# Design review: a nanobody against stage V sporulation protein G

Target, stage V sporulation protein G from Eubacteriales: MPTVDVRITSMYPPGEVGSIRGYASATIDSCLAIRGIKVVEGGERGLFVSMPSRKTTEGYKEVCFPVTAEFREQLHNVVLSSYQQALEQSVAQQTAPQPEAPEQAGEEPGLQM

Starting nanobody: AVQLQASGGGFVQPGGSLRLSCAASGFTSSIPAMGWFRQAPGKEREFVSAIFKILGRTYYADSVKGRFTISRDNSKNTVYLQMNSLRAEDTATYYCAAIKDYGVPVRDIESYNYWGQGTQVTVSS

Modelled complex:
């Protein structure tokens, strides 16, 4: 089984970026980096992992993904466990309500009216 | 081997309370969700409640909302179902179950890969 190291690169409040709750990067066997892994809210399906994809005329197609059930389970588990740890650390350090969107800088290009 | 051990059933009067426990053992990987189903004689097994490991979210069948509370003790790998305000129609065998896969619906009985033996709950005057 390959070694998987995951880093959560961003986290979002519910609804701010649709169903996306965060992004992750994975490093496989210290040799291959995968960016753009999504942590997705599935409601009654729980949190799940969406692999990087590209938009085509026929919809989205994954560009990188596990091809064995065993590795898929390993990757999803490491990503979601890392997400929970990052979230728990953020909540444990929180002393005030979090803003719904980034306000500092006010320069988030796609979020302006 | 994966095992789910359900316990805590018994006889209780209407309006009474019971607490069911489900201890999970033999798992080598994460368990995304665990839940409870029940089956009365002559009826299909039905969803009661589920709890996710990540974020601890809970779901309930409408018939038990406000009366039953599912919870989890991560240190013991154990899930509980606190059943209050019990009614005769709650009489059933209660089964603990676990989901192996991520991203499957917790209300769907086919999402559950592992099942316990069940524990009998009888609500009678």
């Amino acid at each position: 089984m390959p070694t998987v190291d995951v880093r959560i690169t961003s986290m979002y409040p519910p609804g701010e970026v649709g169903s996306i709750r965060g992004y992750a990067s994975a490093t496989i066997d210290s040799c291959l980096a995968i960016r753009g892994i999504k942590v997705v809210e599935g409601g009654e399906r729980g949190l799940f992992v969406s692999m990087p994809s590209r938009k085509t005329t026929e919809g989205y197609k994954e560009v990188c993904f596990p091809v064995t059930a065993e590795f898929r389970e390993q990757l999803h588990n490491v990503v979601l466990s890392s997400y929970q740890q990052a979230l728990e650390q953020s909540v444990a350090q929180q002393t005030a309500p979090q803003p719904e969107a980034p306000e500092q800088a006010g320069e988030e290009p796609g979020l302006q009216m | 081997a994966v095992q789910l051990q359900a316990s805590g059933g018994g006889f209780v009067q209407p309006g009474g309370s019971l607490r069911l426990s489900c201890a999970a053992s033999g798992f080598t990987s994460s368990i995304p969700a665990m839940g409870w189903f029940r089956q009365a004689p002559g009826k299909e097994r039905e969803f009661v409640s589920a709890i996710f490991k990540i974020l601890g979210r809970t779901y309930y069948a409408d018939s038990v909302k406000g009366r039953f509370t599912i919870s989890r003790d991560n240190s013991k790998n154990t899930v509980y179902l606190q059943m209050n305000s019990l009614r005769a129609e709650d009489t059933a065998t209660y089964y603990c179950a676990a989901i192996k896969d991520y991203g499957v619906p917790v209300r769907d009985i086919e999402s559950y890969n592992y099942w316990g033996q069940g524990t009998q709950v009888t609500v009678s005057s």

The site on the target had two parts. A strand-and-loop segment from Glu41 to Phe48 presented the charged Glu41, Glu44 and Arg45 alongside the hydrophobic Leu47. A helical face presented Glu73, His76, Asn77, Leu80, Ser81, Gln84 and Leu87.

The starting nanobody reached the helical face with CDR1, while CDR2 and CDR3 each touched both parts. Residues are numbered sequentially along each chain, not by an antibody scheme. Each design was made from, and compared with, the best sequence so far, called the parent sequence. All structures and changes in binding were predicted, not measured.

## 1. Serine 30 to glutamate, leucine 55 to valine

With serine 30 changed to glutamate and leucine 55 to valine, predicted engagement with the target faded sharply. In the parent sequence, Ser30 in CDR1 hydrogen-bonded to target Asn77, and Leu55 in CDR2 rested against target Leu47. The variant could not be placed reliably. Glutamate may have been too long for the hydrogen bond, or valine too short for the hydrophobic contact.

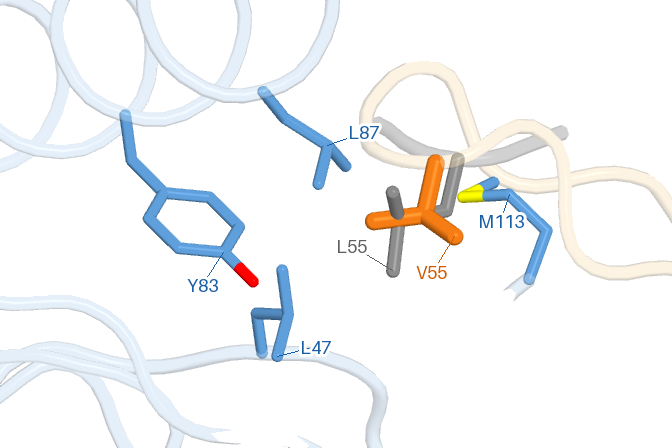
Leucine 55 to valine, with the old side chain gray, the new one orange, and target Leu47, Tyr83 and Leu87 blue. Dashes in these pictures mark polar contacts in a single prediction; the text counts only contacts that most of the models share.

## 2. Phenylalanine 52 to valine, glycine 103 to serine

The design combining phenylalanine 52 to valine with glycine 103 to serine was predicted to fall far short of the parent sequence. Phe52 in CDR2 had covered target Glu44, Arg45 and Gly46, while Gly103 in CDR3 had hydrogen-bonded through its backbone to target Arg45. No dependable binding geometry emerged, and either substitution could have loosened the hold on this turn.

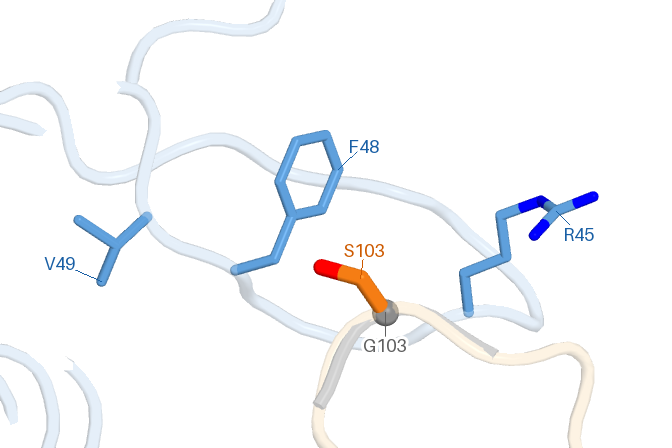
Glycine 103 to serine, overlaid on the parent structure by target Arg45, Phe48 and Val49.

## 3. Isoleucine 54 to glutamate

Isoleucine 54 to glutamate was likely a major setback. Ile54 in CDR2 had nestled against target Leu47 and Gln84. The variant's position was uncertain, but a carboxylate would plausibly have been costly beside a leucine, which offers nothing to replace the water a charged group gives up.

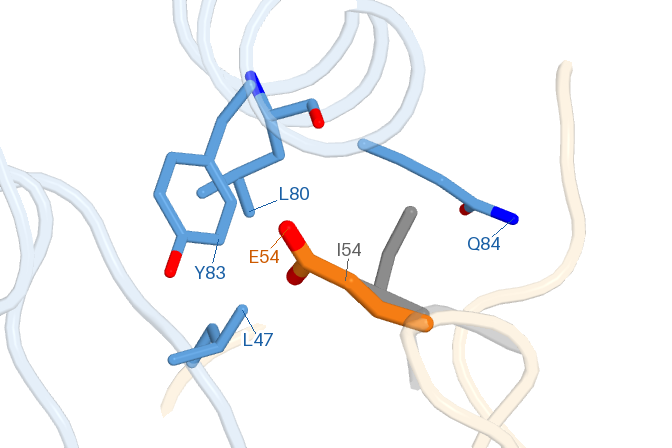
Isoleucine 54 to glutamate, overlaid near target Leu47, Leu80 and Gln84.

## 4. Valine 104 to tryptophan, proline 105 to phenylalanine

For valine 104 to tryptophan with proline 105 to phenylalanine, the computed change in binding was a large decrease. In CDR3, Val104 had only grazed target Glu44 and Arg45, and Pro105 had leaned on that arginine. No trustworthy complex was obtained. Two adjacent aromatic side chains may have crowded this charged surface or reshaped the binder's loop.

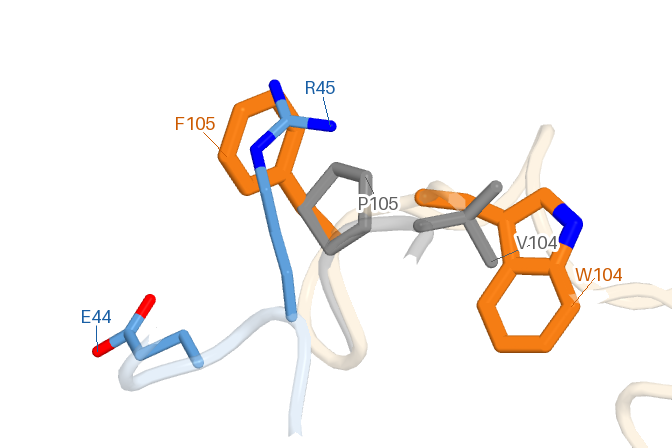
Valine 104 to tryptophan and proline 105 to phenylalanine, overlaid beside target Glu44 and Arg45.

## 5. Leucine 55 to glycine, valine 106 to alanine

After leucine 55 to glycine and valine 106 to alanine, the binder was expected to lose much of its affinity. Leu55 had contacted target Leu47, and Val106 had met target Glu44 through packing and a backbone hydrogen bond. Both substitutions removed nonpolar surface, a possible cause of the loss, although the new contacts could not be determined.

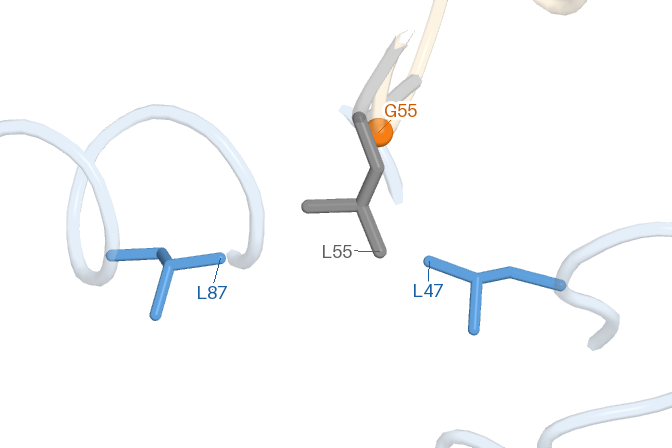
Leucine 55 to glycine, overlaid near target Leu47 and Leu87.

## 6. Valine 104 to tyrosine, valine 106 to proline

With valine 104 changed to tyrosine and valine 106 to proline, modelled binding was weaker than in the parent sequence. Val104 had been peripheral, whereas the backbone of Val106 had bonded to that of target Glu44. Proline lacks an amide hydrogen and restricts the backbone, so it may have disturbed that bond. The variant had no clear placement, however, and tyrosine could also have contributed.

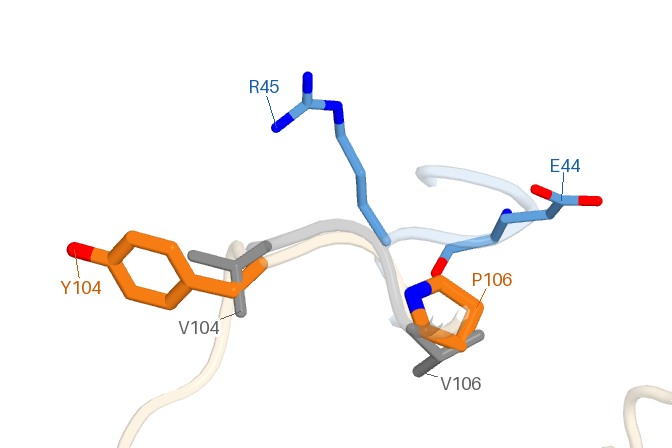
Valine 104 to tyrosine and valine 106 to proline, overlaid beside target Glu44 and Arg45.

## 7. Tyrosine 102 to aspartate, valine 106 to arginine

Tyrosine 102 to aspartate with valine 106 to arginine likely weakened engagement greatly. Tyr102 in CDR3 had lain across target His76, Asn77 and Leu80, hydrogen-bonding to Asn77, while Val106 had held target Glu44. The resulting complex was unresolved. Aspartate probably could not cover the helix as the ring had, but its effect was not separated from that of arginine.

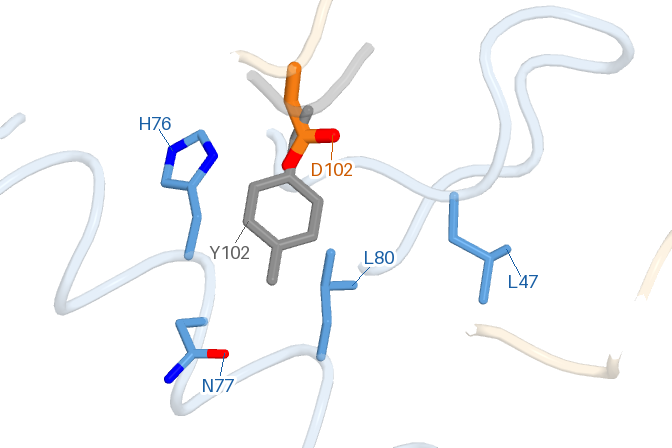
Tyrosine 102 to aspartate, overlaid against target His76, Asn77 and Leu80.

## 8. Phenylalanine 52 to tyrosine, tyrosine 59 to tryptophan

The design carrying phenylalanine 52 to tyrosine and tyrosine 59 to tryptophan greatly underperformed the parent sequence in the prediction. Both original rings had touched target Glu44, and Tyr59 had hydrogen-bonded to the backbone of target Gly43. Although both positions stayed aromatic, no convincing arrangement resulted. The added hydroxyl or the broader indole may have fitted this turn poorly.

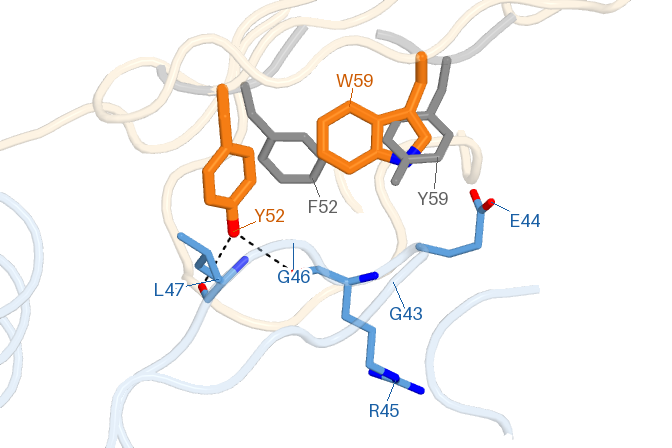
Phenylalanine 52 to tyrosine and tyrosine 59 to tryptophan, with target Gly43 through Leu47.

## 9. Phenylalanine 52 to valine

Phenylalanine 52 to valine on its own was likely a large step backward. The binder lacked a reliable placement even with its Gly103 intact, so this half of design 2 was enough to do harm. A short, branched side chain probably could not span target Glu44, Arg45 and Gly46 as the ring had.

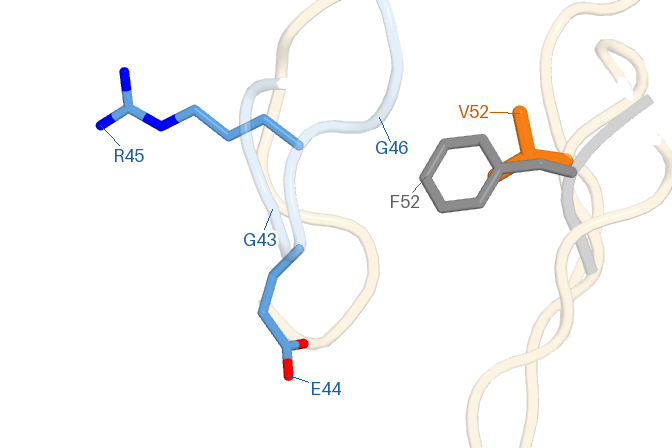
Phenylalanine 52 to valine, with target Gly43 through Gly46.

## 10. Tyrosine 102 to glutamine, glycine 103 to tryptophan

For tyrosine 102 to glutamine with glycine 103 to tryptophan, computed binding decreased steeply. The original pair had linked both parts of the site, Tyr102 on the target's helix and Gly103 at target Arg45. The new contacts were uncertain. Glutamine lacked the flat packing surface of tyrosine, and tryptophan may have obstructed the close backbone approach.

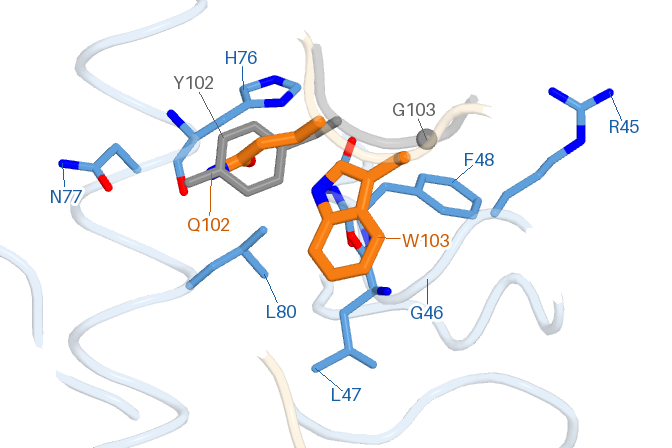
Tyrosine 102 to glutamine and glycine 103 to tryptophan, overlaid near target Arg45, His76, Asn77 and Leu80.

## 11. Lysine 100 to arginine

After lysine 100 to arginine, expected affinity was about level with the parent sequence. Lys100 in CDR3 had formed a salt bridge with target Glu73, which Arg100 only brushed. Retaining a positive charge nearby may have been sufficient. The substitution was not carried forward from this design.

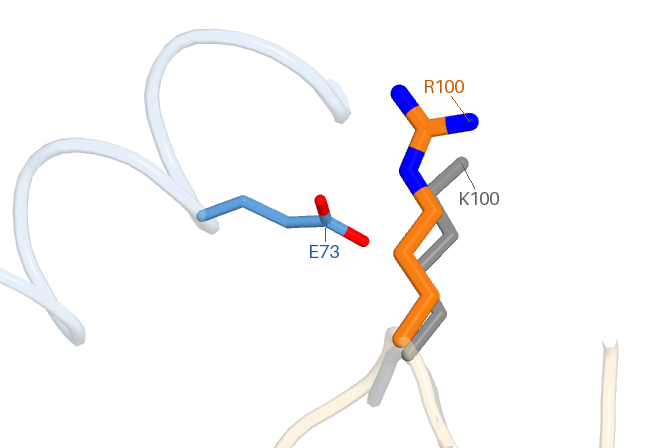
Lysine 100 to arginine, with target Glu73.

## 12. Phenylalanine 52 to aspartate

With phenylalanine 52 changed to aspartate, modelled binding was far weaker. The variant had no well-defined position on the target. Like valine, aspartate probably lacked the reach to cover target Glu44 through Gly46, and its negative charge may also have repelled Glu44.

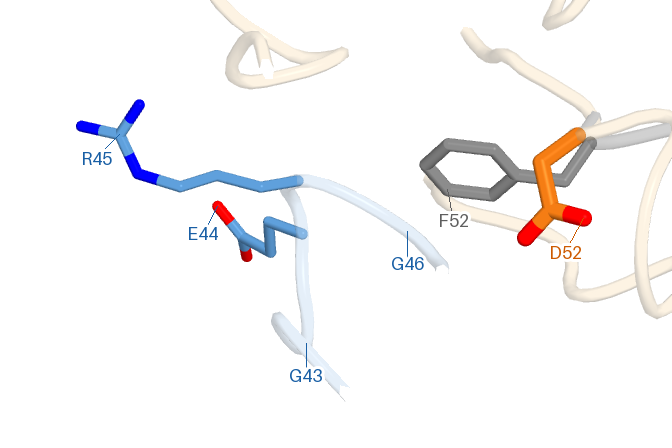
Phenylalanine 52 to aspartate, overlaid beside target Gly43 through Gly46.

## 13. Proline 105 to arginine

Proline 105 to arginine likely strengthened engagement with the target. Arg105 preserved the packing that proline had made against target Arg45 and added a salt bridge to target Glu44. Its long side chain apparently supplied both a contact surface and a complementary charge. This design became the parent sequence.

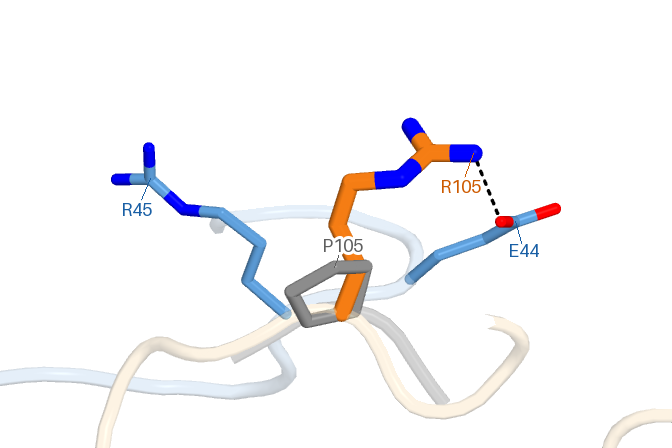
Proline 105 to arginine, with target Glu44 and Arg45.

## 14. Lysine 100 to arginine, aspartate 101 to isoleucine

The design pairing lysine 100 to arginine with aspartate 101 to isoleucine was predicted to outperform the parent sequence. Arg100 kept lysine's packing and salt bridge with target Glu73. Asp101 had put a negative charge close to that same glutamate, whereas neutral Ile101 merely skimmed it. Relief of repulsion was the likeliest explanation, given the unchanged outcome of design 11, although isoleucine was not tested alone. Both substitutions were carried forward.

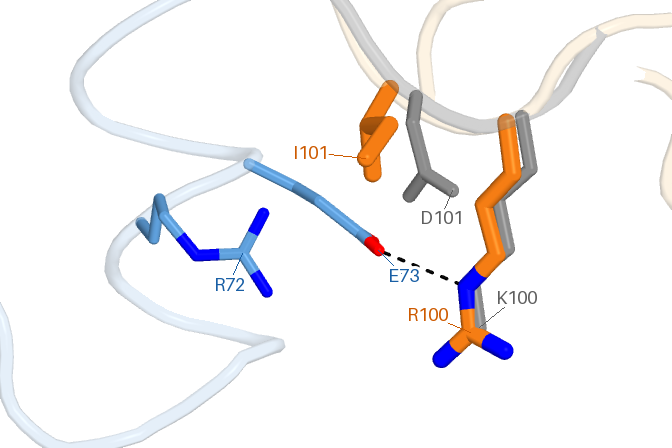
Lysine 100 to arginine and aspartate 101 to isoleucine, with target Arg72 and Glu73.

## 15. Glycine 103 to alanine, valine 104 to tyrosine

Glycine 103 to alanine with valine 104 to tyrosine was likely a severe setback. The backbone of Gly103 had hydrogen-bonded to target Arg45, with Val104 at the edge of the interface. The variant could not be positioned with confidence. Even a methyl group may have been too much at position 103, but Tyr104 had also appeared in the unfavorable design 6, so either could have been responsible.

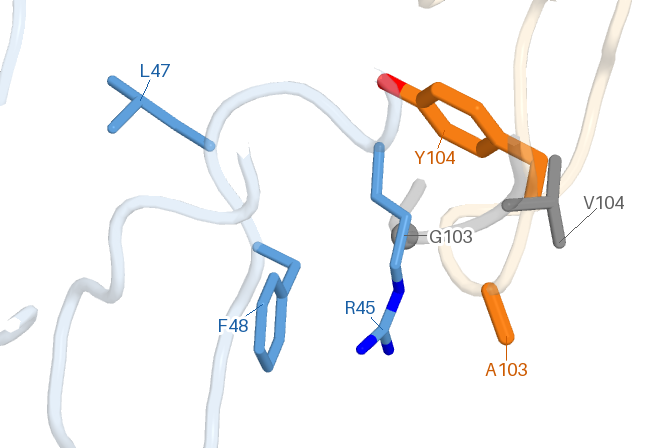
Glycine 103 to alanine and valine 104 to tyrosine, overlaid near target Arg45, Leu47 and Phe48.

## 16. Isoleucine 101 to valine, arginine 105 to proline

For isoleucine 101 to valine with arginine 105 to proline, the computed change in binding was a decrease. Val101, like isoleucine, scarcely reached target Glu73. Pro105 still lay against target Arg45 but gave up the salt bridge to target Glu44. Read alongside design 13, this pointed to the lost arginine as the probable cause.

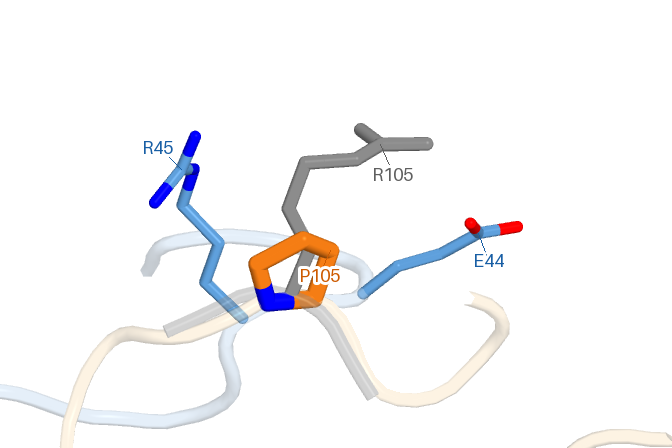
Arginine 105 to proline, with target Glu44 and Arg45.

## 17. Isoleucine 54 to threonine

After isoleucine 54 to threonine, a large loss of affinity was predicted. In this parent sequence Ile54 sat against target Leu80, whereas Thr54 contacted target Leu47. That exchange alone did not explain the size of the loss. Together with the glutamate result, it suggested that the position needed hydrophobic bulk.

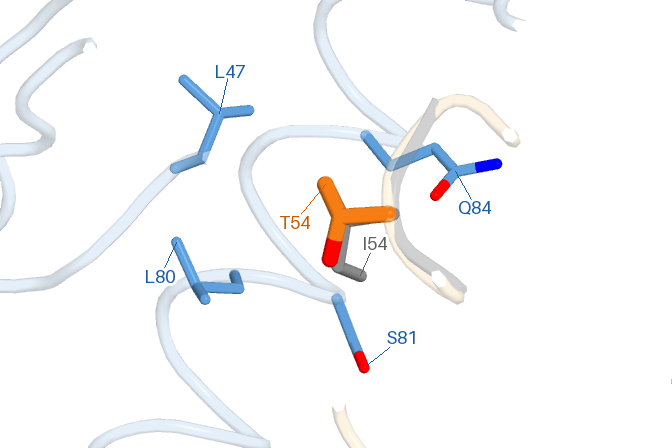
Isoleucine 54 to threonine, with target Leu47, Leu80, Ser81 and Gln84.

## 18. Phenylalanine 52 to arginine, arginine 100 to lysine

With phenylalanine 52 changed to arginine and arginine 100 to lysine, modelled binding was stronger than in the parent sequence. Phe52 had rested on target Arg45 and Gly46. Arg52 kept the Gly46 contact and hydrogen-bonded to the backbone of target Glu44 and Arg45, while Lys100 touched target Glu73 without the salt bridge.

Elsewhere in the binder, Arg105 gained packing against target Glu44, Arg57 was no longer close to the like-charged target Arg21, and Tyr59 lost its contacts with target Gly43 and Glu44. The reach and hydrogen-bond donors of Arg52 plausibly suited the turn, though its contribution was not isolated. Both substitutions were kept.

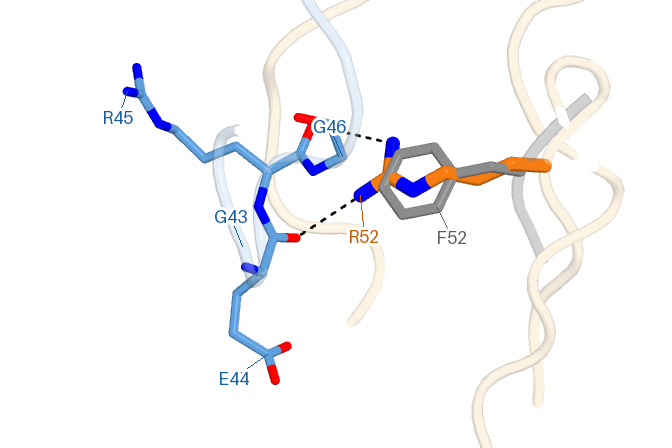
Phenylalanine 52 to arginine, with target Gly43 through Gly46.

## What the predictions favored

Design 18 was the best overall: AVQLQASGGGFVQPGGSLRLSCAASGFTSSIPAMGWFRQAPGKEREFVSAIRKILGRTYYADSVKGRFTISRDNSKNTVYLQMNSLRAEDTATYYCAAIKIYGVRVRDIESYNYWGQGTQVTVSS

It was predicted to bind far better than the starting nanobody and differed from it by phenylalanine 52 to arginine, aspartate 101 to isoleucine and proline 105 to arginine.

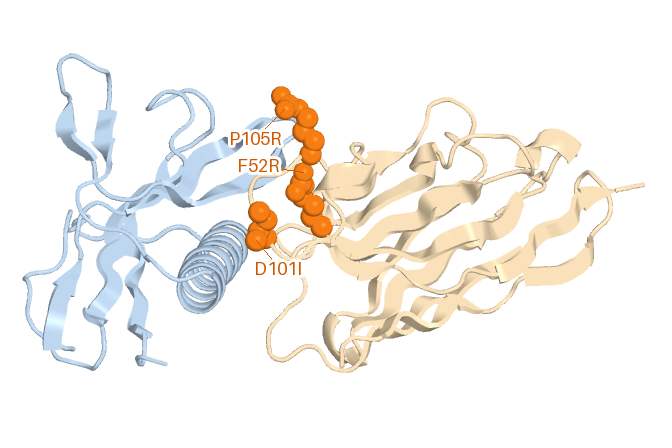
The final complex, with the target pale blue, the binder pale orange and the side chains that differ from the start as orange spheres.

Along the target's Glu41 to Gly46 segment, the predictions favored long, positively charged binder side chains. Arg52 bonded to the target backbone, Arg105 lay against target Glu44 and Arg45, and Arg57 and Arg107 formed salt bridges with target Glu41 and Glu44, respectively.

Toward the helix, they favored hydrophobic bulk at binder positions 54 and 55, against target Leu80 and Leu47, and retention of Tyr102 across target His76, Asn77 and Leu80. The binder's Ser30, Lys53 and Leu55 backbone added hydrogen bonds to target Asn77, Ser81 and Gln84, respectively. Near target Glu73, either lysine or arginine served at binder position 100, with a neutral residue apparently preferred at 101.

The clearest things to avoid in the binder were short side chains at 52, polar or acidic ones at 54, and probably negative charge beside target Glu44 or Glu73. Substitutions at Ser30, Leu55, Tyr59, Tyr102, Gly103, Val104 and Val106 were tried only in pairs, all predicted to bind less well, so keeping those residues was the cautious choice even though their individual importance remained uncertain.